# Side-chain swaps in a nanobody designed against cytochrome c

The target was cytochrome c from Hydrocarboniphaga.

Target sequence: MRSVWKWSVWLSLIVSSVSPALAVELEGFDKDVMQAMDDAFKDLEPVIGARNTEAAISDVQVLLEGYQWTGDYFKARTDTPDAVQWNAEGHALLESVLASLNRQDFEKAAESARATAKNCKACHEVYKKSLSR

Starting nanobody, numbered sequentially rather than by an antibody scheme: QVKLQESGGGLVQPGGSLRLSCASSVPISSFSIMGWYRQAPGKQRELVAGITRYGDEVYADSVKGRFTISRDDAKNTVFLQMNSLTTEDTAVYYCNALSFEDYKITTYWGQGTQVTVSS

Folding the sequences together gives this model.
Amino acid sequence: MRSVWKWSVWLSLIVSSVSPALAVELEGFDKDVMQAMDDAFKDLEPVIGARNTEAAISDVQVLLEGYQWTGDYFKARTDTPDAVQWNAEGHALLESVLASLNRQDFEKAAESARATAKNCKACHEVYKKSLSR
Amino acid sequence: QVKLQESGGGLVQPGGSLRLSCASSVPISSFSIMGWYRQAPGKQRELVAGITRYGDEVYADSVKGRFTISRDDAKNTVFLQMNSLTTEDTAVYYCNALSFEDYKITTYWGQGTQVTVSS
């Protein structure tokens, strides 16, 4: 004997199609700087994994210069405090990568490089559409 | 090798105007972006305006509508027209340029020119 109790629970799926109410325009963002940073990021973890200290330091130096300009850009605006914070955090993480590479701590360097990539992705998820324009 | 030379700074009354020039010793088309930073006493250096090699312009929110950046590639010069000046615009203004070659970013600075807005 199977007794089946049917409880009709009306789950209202609140599907909020949340359109971005406002897209921040990033006029005058330097595309060449962004391309150089993207290329250095794609190369960084592989060269750390290969224990290539010179190539890894070269990539980090490109990233530090790019983070400096990018930080100056976002600080000059009043509408991107999240990007200012992400930039400051990413810069500190890159300094950690550099310090780890200088002591040949490739495990820590790789950890800090992955954290920097997550930081970069967080900013891109908010501003990627504006940068591609 | 690369030399950036600012000119056009000076003393001006509130509400006045100045035009800064930055002459480059190399073609300015070789830079990805050129612009102006400023540093007031006791403050950090801040971006004021920039212009990319493609003509895209950036302005700090504090100067939008008052300052205009422009470039003249034939003269290897970038200009900053500063209108409606206030005492808060008092600073040393530095020309800045970024180049991108062989996957390197190189940053160049001028020596700075003083702008003083005072009654």

All structures and effects on binding were computed, not measured, and are best read as plausible estimates.

## CDR1 and CDR2 near target residues 28 to 33

In trial 1, the binder swap Val58His gave a gain in predicted affinity over the starting design. Val58, in CDR2, had rested against the target's Gly28 and Tyr73. Histidine kept both contacts and added a hydrogen bond to the Gly28 backbone, while the binder's framework residue Leu47 moved from target Ala76 to Tyr73. A ring that can both pack and hydrogen-bond probably suited this target loop better than a purely nonpolar side chain. The variant became the reference, the best design so far and the basis for further swaps.

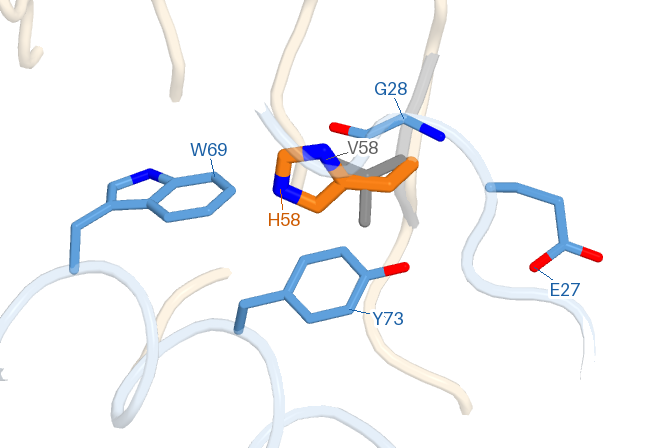
Val58His beside target Glu27, Gly28, Trp69 and Tyr73, with the old side chain in gray, the new one in orange and target residues in blue. Each close-up shows one of several predicted models, with close polar atoms joined by dashes; the text follows the consensus of the predictions, so the two can differ.

With Ile33Val in trial 2, the modelled complex appeared far less stable than the reference. Ile33, in CDR1, had lain against the target's Asp30 and Trp69, and the valine variant could not be placed reliably on the target. Valine is only one carbon smaller, which suggested that the full reach of isoleucine was needed here. Ile33 was retained.

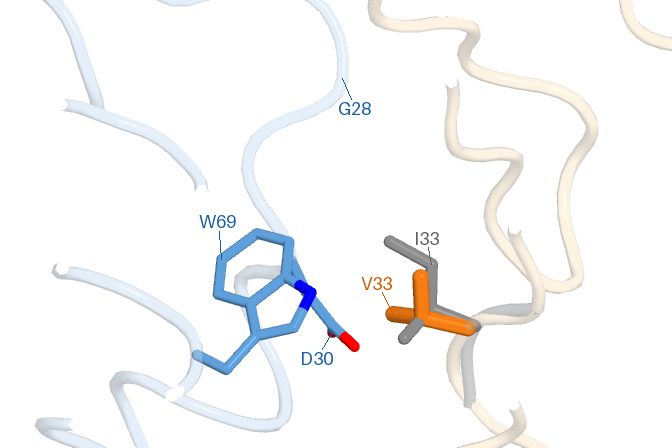
Ile33Val, overlaid on the reference pose, with target Gly28, Asp30 and Trp69.

Trial 3 combined Ser32Thr with Arg53Tyr and was predicted to lose heavily to the reference on binding. In CDR1, Ser32 had hydrogen-bonded to target Asp30 and touched target Asp32, with which Arg53 of CDR2 had formed a salt bridge. No dependable binding mode emerged for the variant. Removing a positive charge beside two aspartates was a plausible cause, but the branching of threonine could also have mattered, and neither swap was tested alone. Both were dropped.

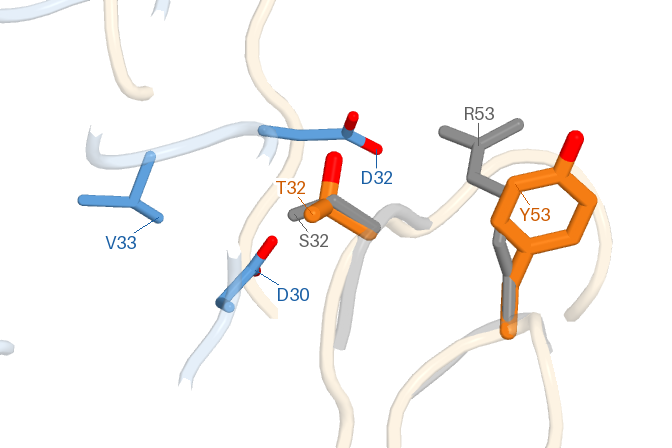
Ser32Thr and Arg53Tyr, overlaid on the reference pose, with target Asp30, Asp32 and Val33.

For Ser32Leu, in trial 4, the computed verdict was an improved binder. Leucine gave up the hydrogen bond to target Asp30 but kept the contact with target Asp32 and reached the adjacent Val33. Elsewhere, binder Tyr54 gained packing and a hydrogen bond with target Asp32, binder Phe100 reached target Val62, and binder Ile105 left target Ala36. The larger nonpolar surface and these adjustments apparently outweighed the lost bond. Leu32 joined His58 in the reference.

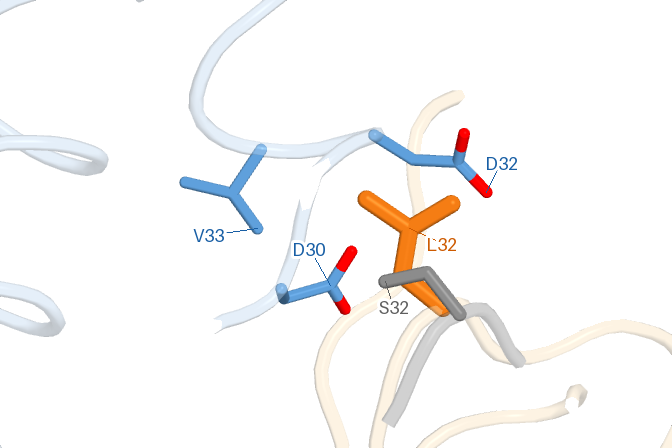
Ser32Leu with target Asp30, Asp32 and Val33.

## CDR3 on the target helices, and the neighbouring loops

In trial 5, Tyr103Leu brought a large loss of predicted affinity. Tyr103, in CDR3, had spanned the target's helical residues Ala40, Ser58, Asp59 and Val62, and had hydrogen-bonded to Asp59. With leucine, the binder's position became uncertain. Leucine offers neither a broad ring nor a hydroxyl, so hydrophobicity alone seemed insufficient for this partly polar patch. The tyrosine stayed.

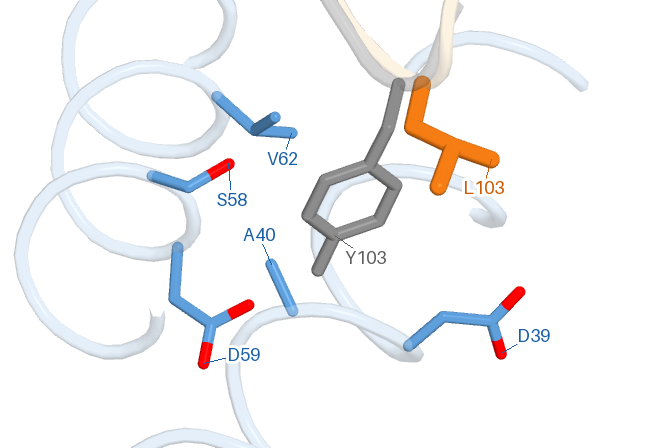
Tyr103Leu, overlaid on the reference pose, with target Asp39, Ala40, Ser58, Asp59 and Val62.

Carrying Glu57Pro and Phe100Tyr, the complex modelled in trial 6 appeared about as stable as the reference. Position 57, in CDR2, only grazed the target's Glu27 and Gly28 with either side chain. In CDR3, Tyr100 kept the phenylalanine's contact with target Ala36 but not that with Val62, and binder Tyr103 lost its contacts with target Ser58 and Asp59, including the hydrogen bond. The contacts did not explain why these losses cost so little. Neither swap was carried forward.

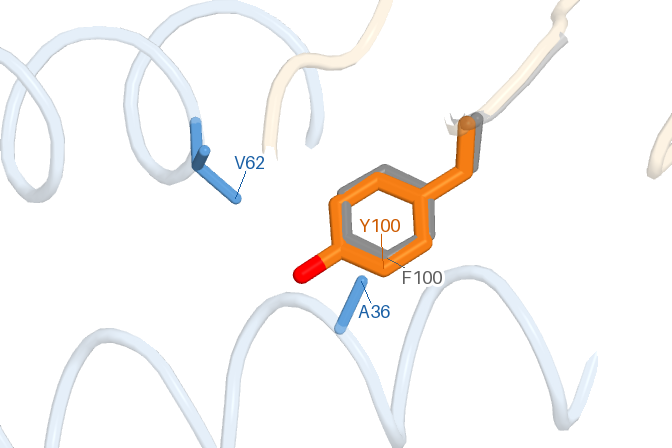
Phe100Tyr with target Ala36 and Val62.

Against the reference, Leu32Lys with Thr52Leu in trial 7 was expected to bind far more weakly. Binder Leu32 had covered the target's Asp32 and Val33, and Thr52 of CDR2 had sat against target Asp30. The variant yielded no trustworthy arrangement, although lysine might seem a natural partner for this acidic stretch. Lost nonpolar packing at position 32 or crowding at position 52 could each have been responsible. The pair was discarded.

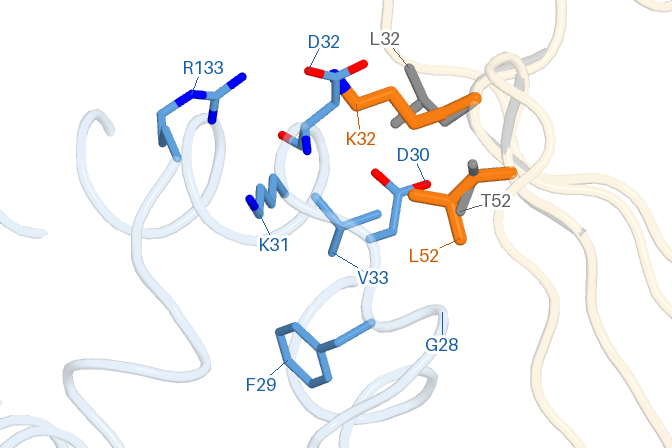
Leu32Lys and Thr52Leu, overlaid on the reference pose, with target residues Gly28 to Val33 and Arg133.

Trial 8 introduced Leu32Asp and Phe100Asp, and the predicted verdict was a severely impaired binder. The original side chains had met the target at Asp32 and Val33, and at Ala36 and Val62, respectively. Without them, no convincing complex formed in the model. Both swaps replaced nonpolar packing with negative charge near an already acidic surface, so repulsion and the cost of burying carboxylates were likely contributors, though their shares could not be separated. The reference was unchanged.

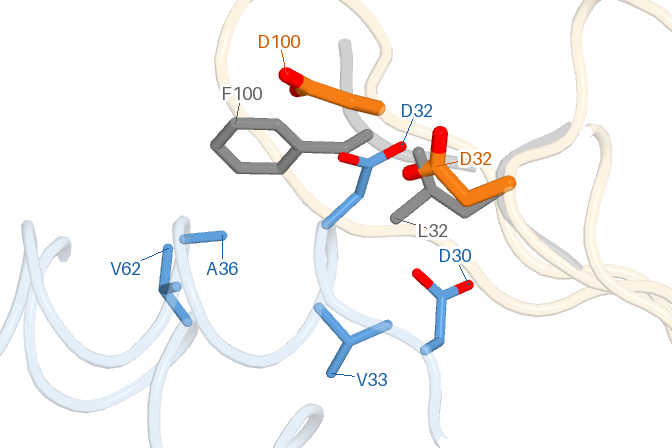
Leu32Asp and Phe100Asp, overlaid on the reference pose, with target Asp30, Asp32, Val33, Ala36 and Val62.

In trial 9, Tyr103Pro led to a steep fall in predicted affinity. The binder adopted a different pose, in which Pro103 touched target Lys118 instead of the patch formed by Ala40, Ser58, Asp59 and Val62. Proline may have distorted CDR3, but leucine had also fared badly here, so loss of the tyrosine's ring and its hydrogen bond to Asp59 was the simpler common explanation. Tyr103 was again kept.

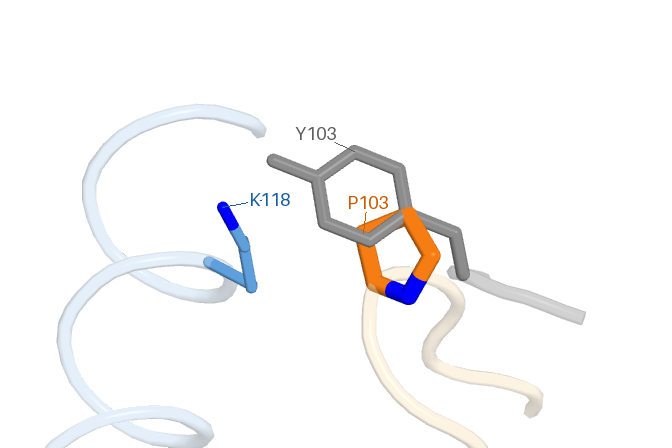
Tyr103Pro with target Lys118, with the earlier binder overlaid on the variant's pose.

With Thr52Ser and Ile105Leu in trial 10, the computed complex appeared more stable than the reference. Ser52 only brushed target Asp30, against which threonine had packed, and Leu105 in CDR3 met the same target residues as isoleucine, Val62 and Glu65. Binder Leu47 returned from target Tyr73 to Ala76, and binder Leu32 lost touch with target Val33. These contacts offered no clear reason for the gain. More room beside Asp30 or a better fit on the helix was possible, but neither swap could be credited alone. Both entered the reference.

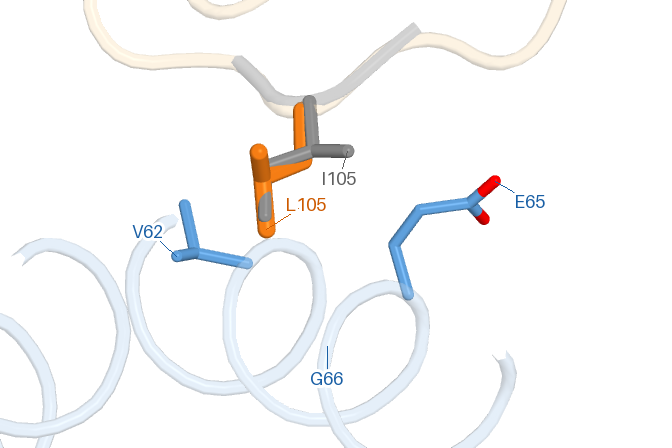
Ile105Leu with target Val62, Glu65 and Gly66.

## The CDR2 edge and the flanks of CDR3

Trial 11 paired Asp56Tyr with Leu105His and was predicted to trail the reference on binding by a wide margin. Asp56, in CDR2, had made only glancing contact with target Gly28, whereas Leu105 had lain on the target's Val62 and Glu65. The variant had no well-defined placement. A polar imidazole may have been a poor substitute for leucine against Val62, although the bulky tyrosine at the rim could not be excluded as a cause. Neither swap was kept.

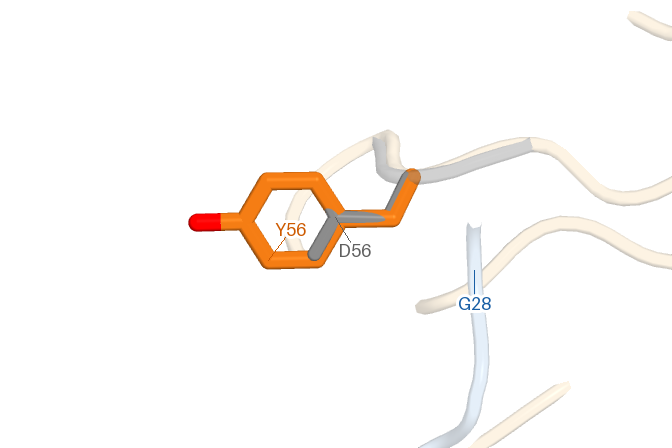
Asp56Tyr, overlaid on the reference pose, with target Gly28.

For Leu32Asp with His58Phe, in trial 12, the modelled verdict was a greatly weakened binder. Leu32 had leaned on target Asp32, and His58 had touched the target's Gly28 and Tyr73 while bonding to the Gly28 backbone. The new contacts could not be assigned with confidence. Phenylalanine cannot make that side-chain hydrogen bond, and aspartate at binder position 32 would face a like charge. Leu32Asp had also featured in trial 8, but never alone, so its role remained an inference. Both swaps were rejected.

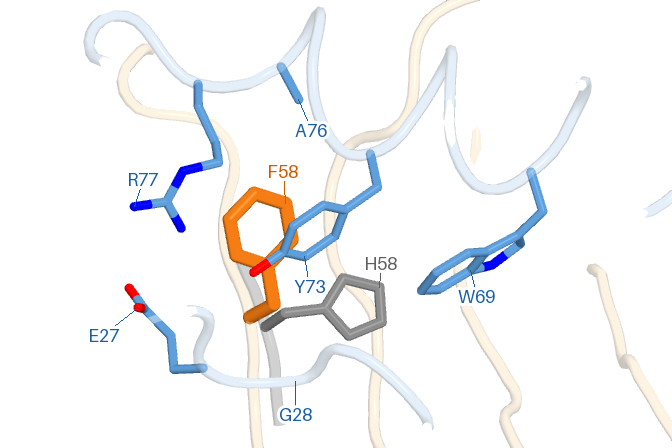
His58Phe with target Glu27, Gly28, Trp69, Tyr73, Ala76 and Arg77.

In trial 13, Tyr54Asn left predicted affinity roughly at parity with the reference. Tyr54, in CDR2, had rested on the target's Lys31 and Asp32 and hydrogen-bonded to the latter, whereas asparagine made no persistent contact with the target. The tyrosine's interactions therefore seemed dispensable, perhaps because water competes well for hydrogen bonds at the edge of an interface. The reference kept Tyr54.

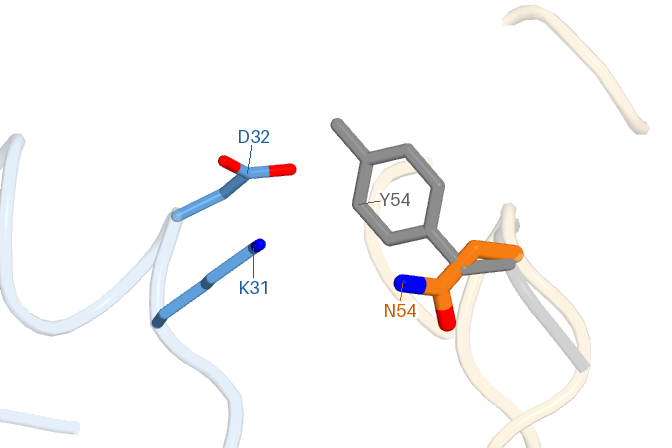
Tyr54Asn with target Lys31 and Asp32.

Carrying Thr107Lys, the complex predicted in trial 14 appeared much less stable than the reference. Thr107, in CDR3, had hydrogen-bonded to target Glu65. Lysine could in principle have formed a salt bridge there, yet the variant found no reliable seat on the target. The site probably favored a short hydroxyl-bearing residue over a long, flexible one, even one of complementary charge. Thr107 was retained.

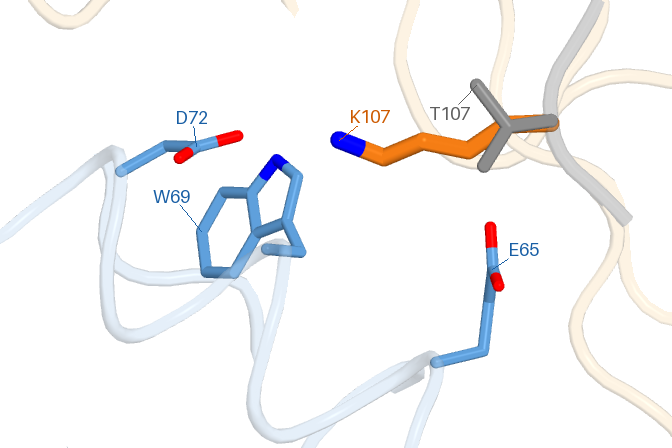
Thr107Lys, overlaid on the reference pose, with target Glu65, Trp69 and Asp72.

Against the reference, Tyr54Val in trial 15 lost heavily on computed binding. Like asparagine, valine held none of the tyrosine's contacts with target Lys31 and Asp32, but this time the pose shifted. Binder Ala60 parted from target Ala76, binder Leu105 parted from target Val62, and binder Lys64 moved away from the like-charged target Arg77. Since asparagine had been tolerated, the missing tyrosine contacts could not alone account for the result. The nonpolar, β-branched valine may instead have altered the shape of CDR2. The swap was dropped.

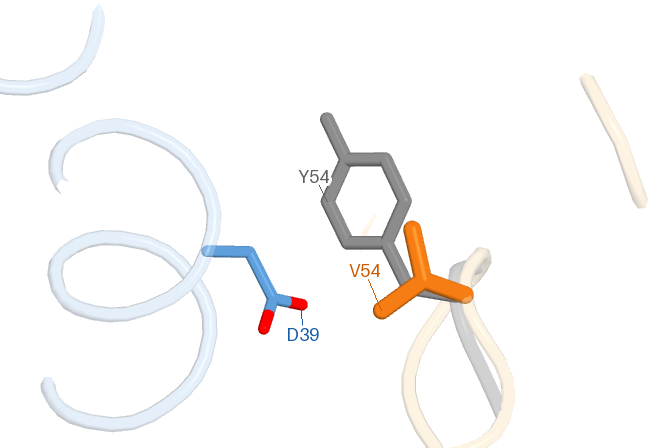
Tyr54Val with target Asp39, with the earlier binder overlaid on the variant's pose.

Trial 16 tested Phe100Tyr alone, and the predicted verdict was an essentially equivalent binder. As in trial 6, tyrosine stayed on target Ala36 and lost Val62. Binder Leu32 regained target Val33, and binder Thr107 added a hydrogen bond involving the backbone with target Glu65. These small changes may have offset one another, leaving no evident benefit from the added hydroxyl. Phe100 remained.

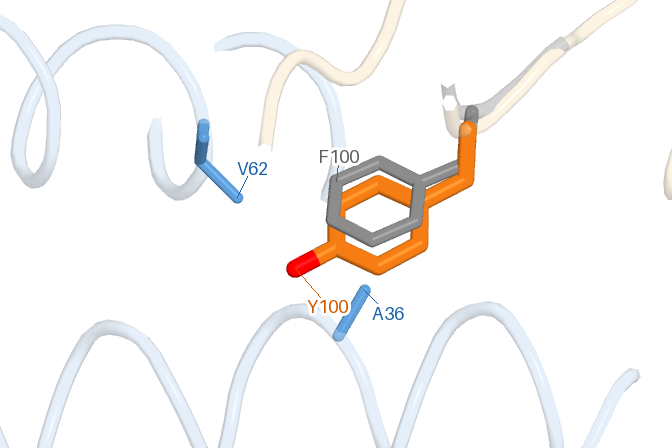
Phe100Tyr with target Ala36 and Val62.

## The interface as a whole

The best design was that of trial 10, which carried Ser32Leu, Thr52Ser, Val58His and Ile105Leu. It was predicted to bind far better than the starting nanobody, and its interface was modelled with confidence.

Final sequence: QVKLQESGGGLVQPGGSLRLSCASSVPISSFLIMGWYRQAPGKQRELVAGISRYGDEHYADSVKGRFTISRDDAKNTVFLQMNSLTTEDTAVYYCNALSFEDYKLTTYWGQGTQVTVSS

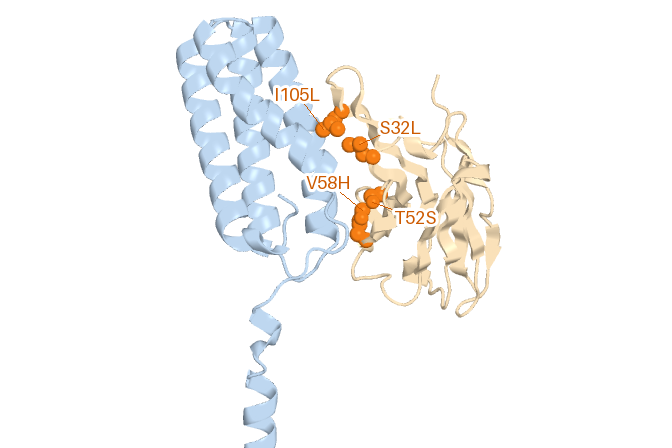
The whole final complex, with the target in pale blue, the binder in pale orange and the side chains that differ from the start as orange spheres.

On this largely acidic surface, the predictions favored nonpolar packing combined with neutral hydrogen-bond donors. In CDR1, that meant leucine at position 32 against target Asp32, and isoleucine at 33 against target Asp30 and Trp69. In CDR2, it meant histidine at 58, bonded to the target's Gly28 backbone. In CDR3, the favored residues were either phenylalanine or tyrosine at 100, tyrosine at 103 bonded to target Asp59, and threonine at 107 bonded to target Glu65. Serine at 52 and leucine at 105 were favored as a pair. The binder's Leu98 on target Trp69, and its framework residues Tyr37, Leu47, Ala60 and Asp61 along target Asp72 to Thr78, also carried the interface but were never varied.

The predictions argued against shortening binder Ile33, replacing Tyr103 with leucine or proline, and placing valine at 54 or lysine at 107. With less certainty, because the swaps came in pairs, they also disfavored charge at 32 or 100, bulk at 52 or 56, phenylalanine at 58, histidine at 105 and loss of Arg53. Neither variant with an added lysine benefited from the target's acidity, which suggested that a side chain had to fit its site before its charge could help.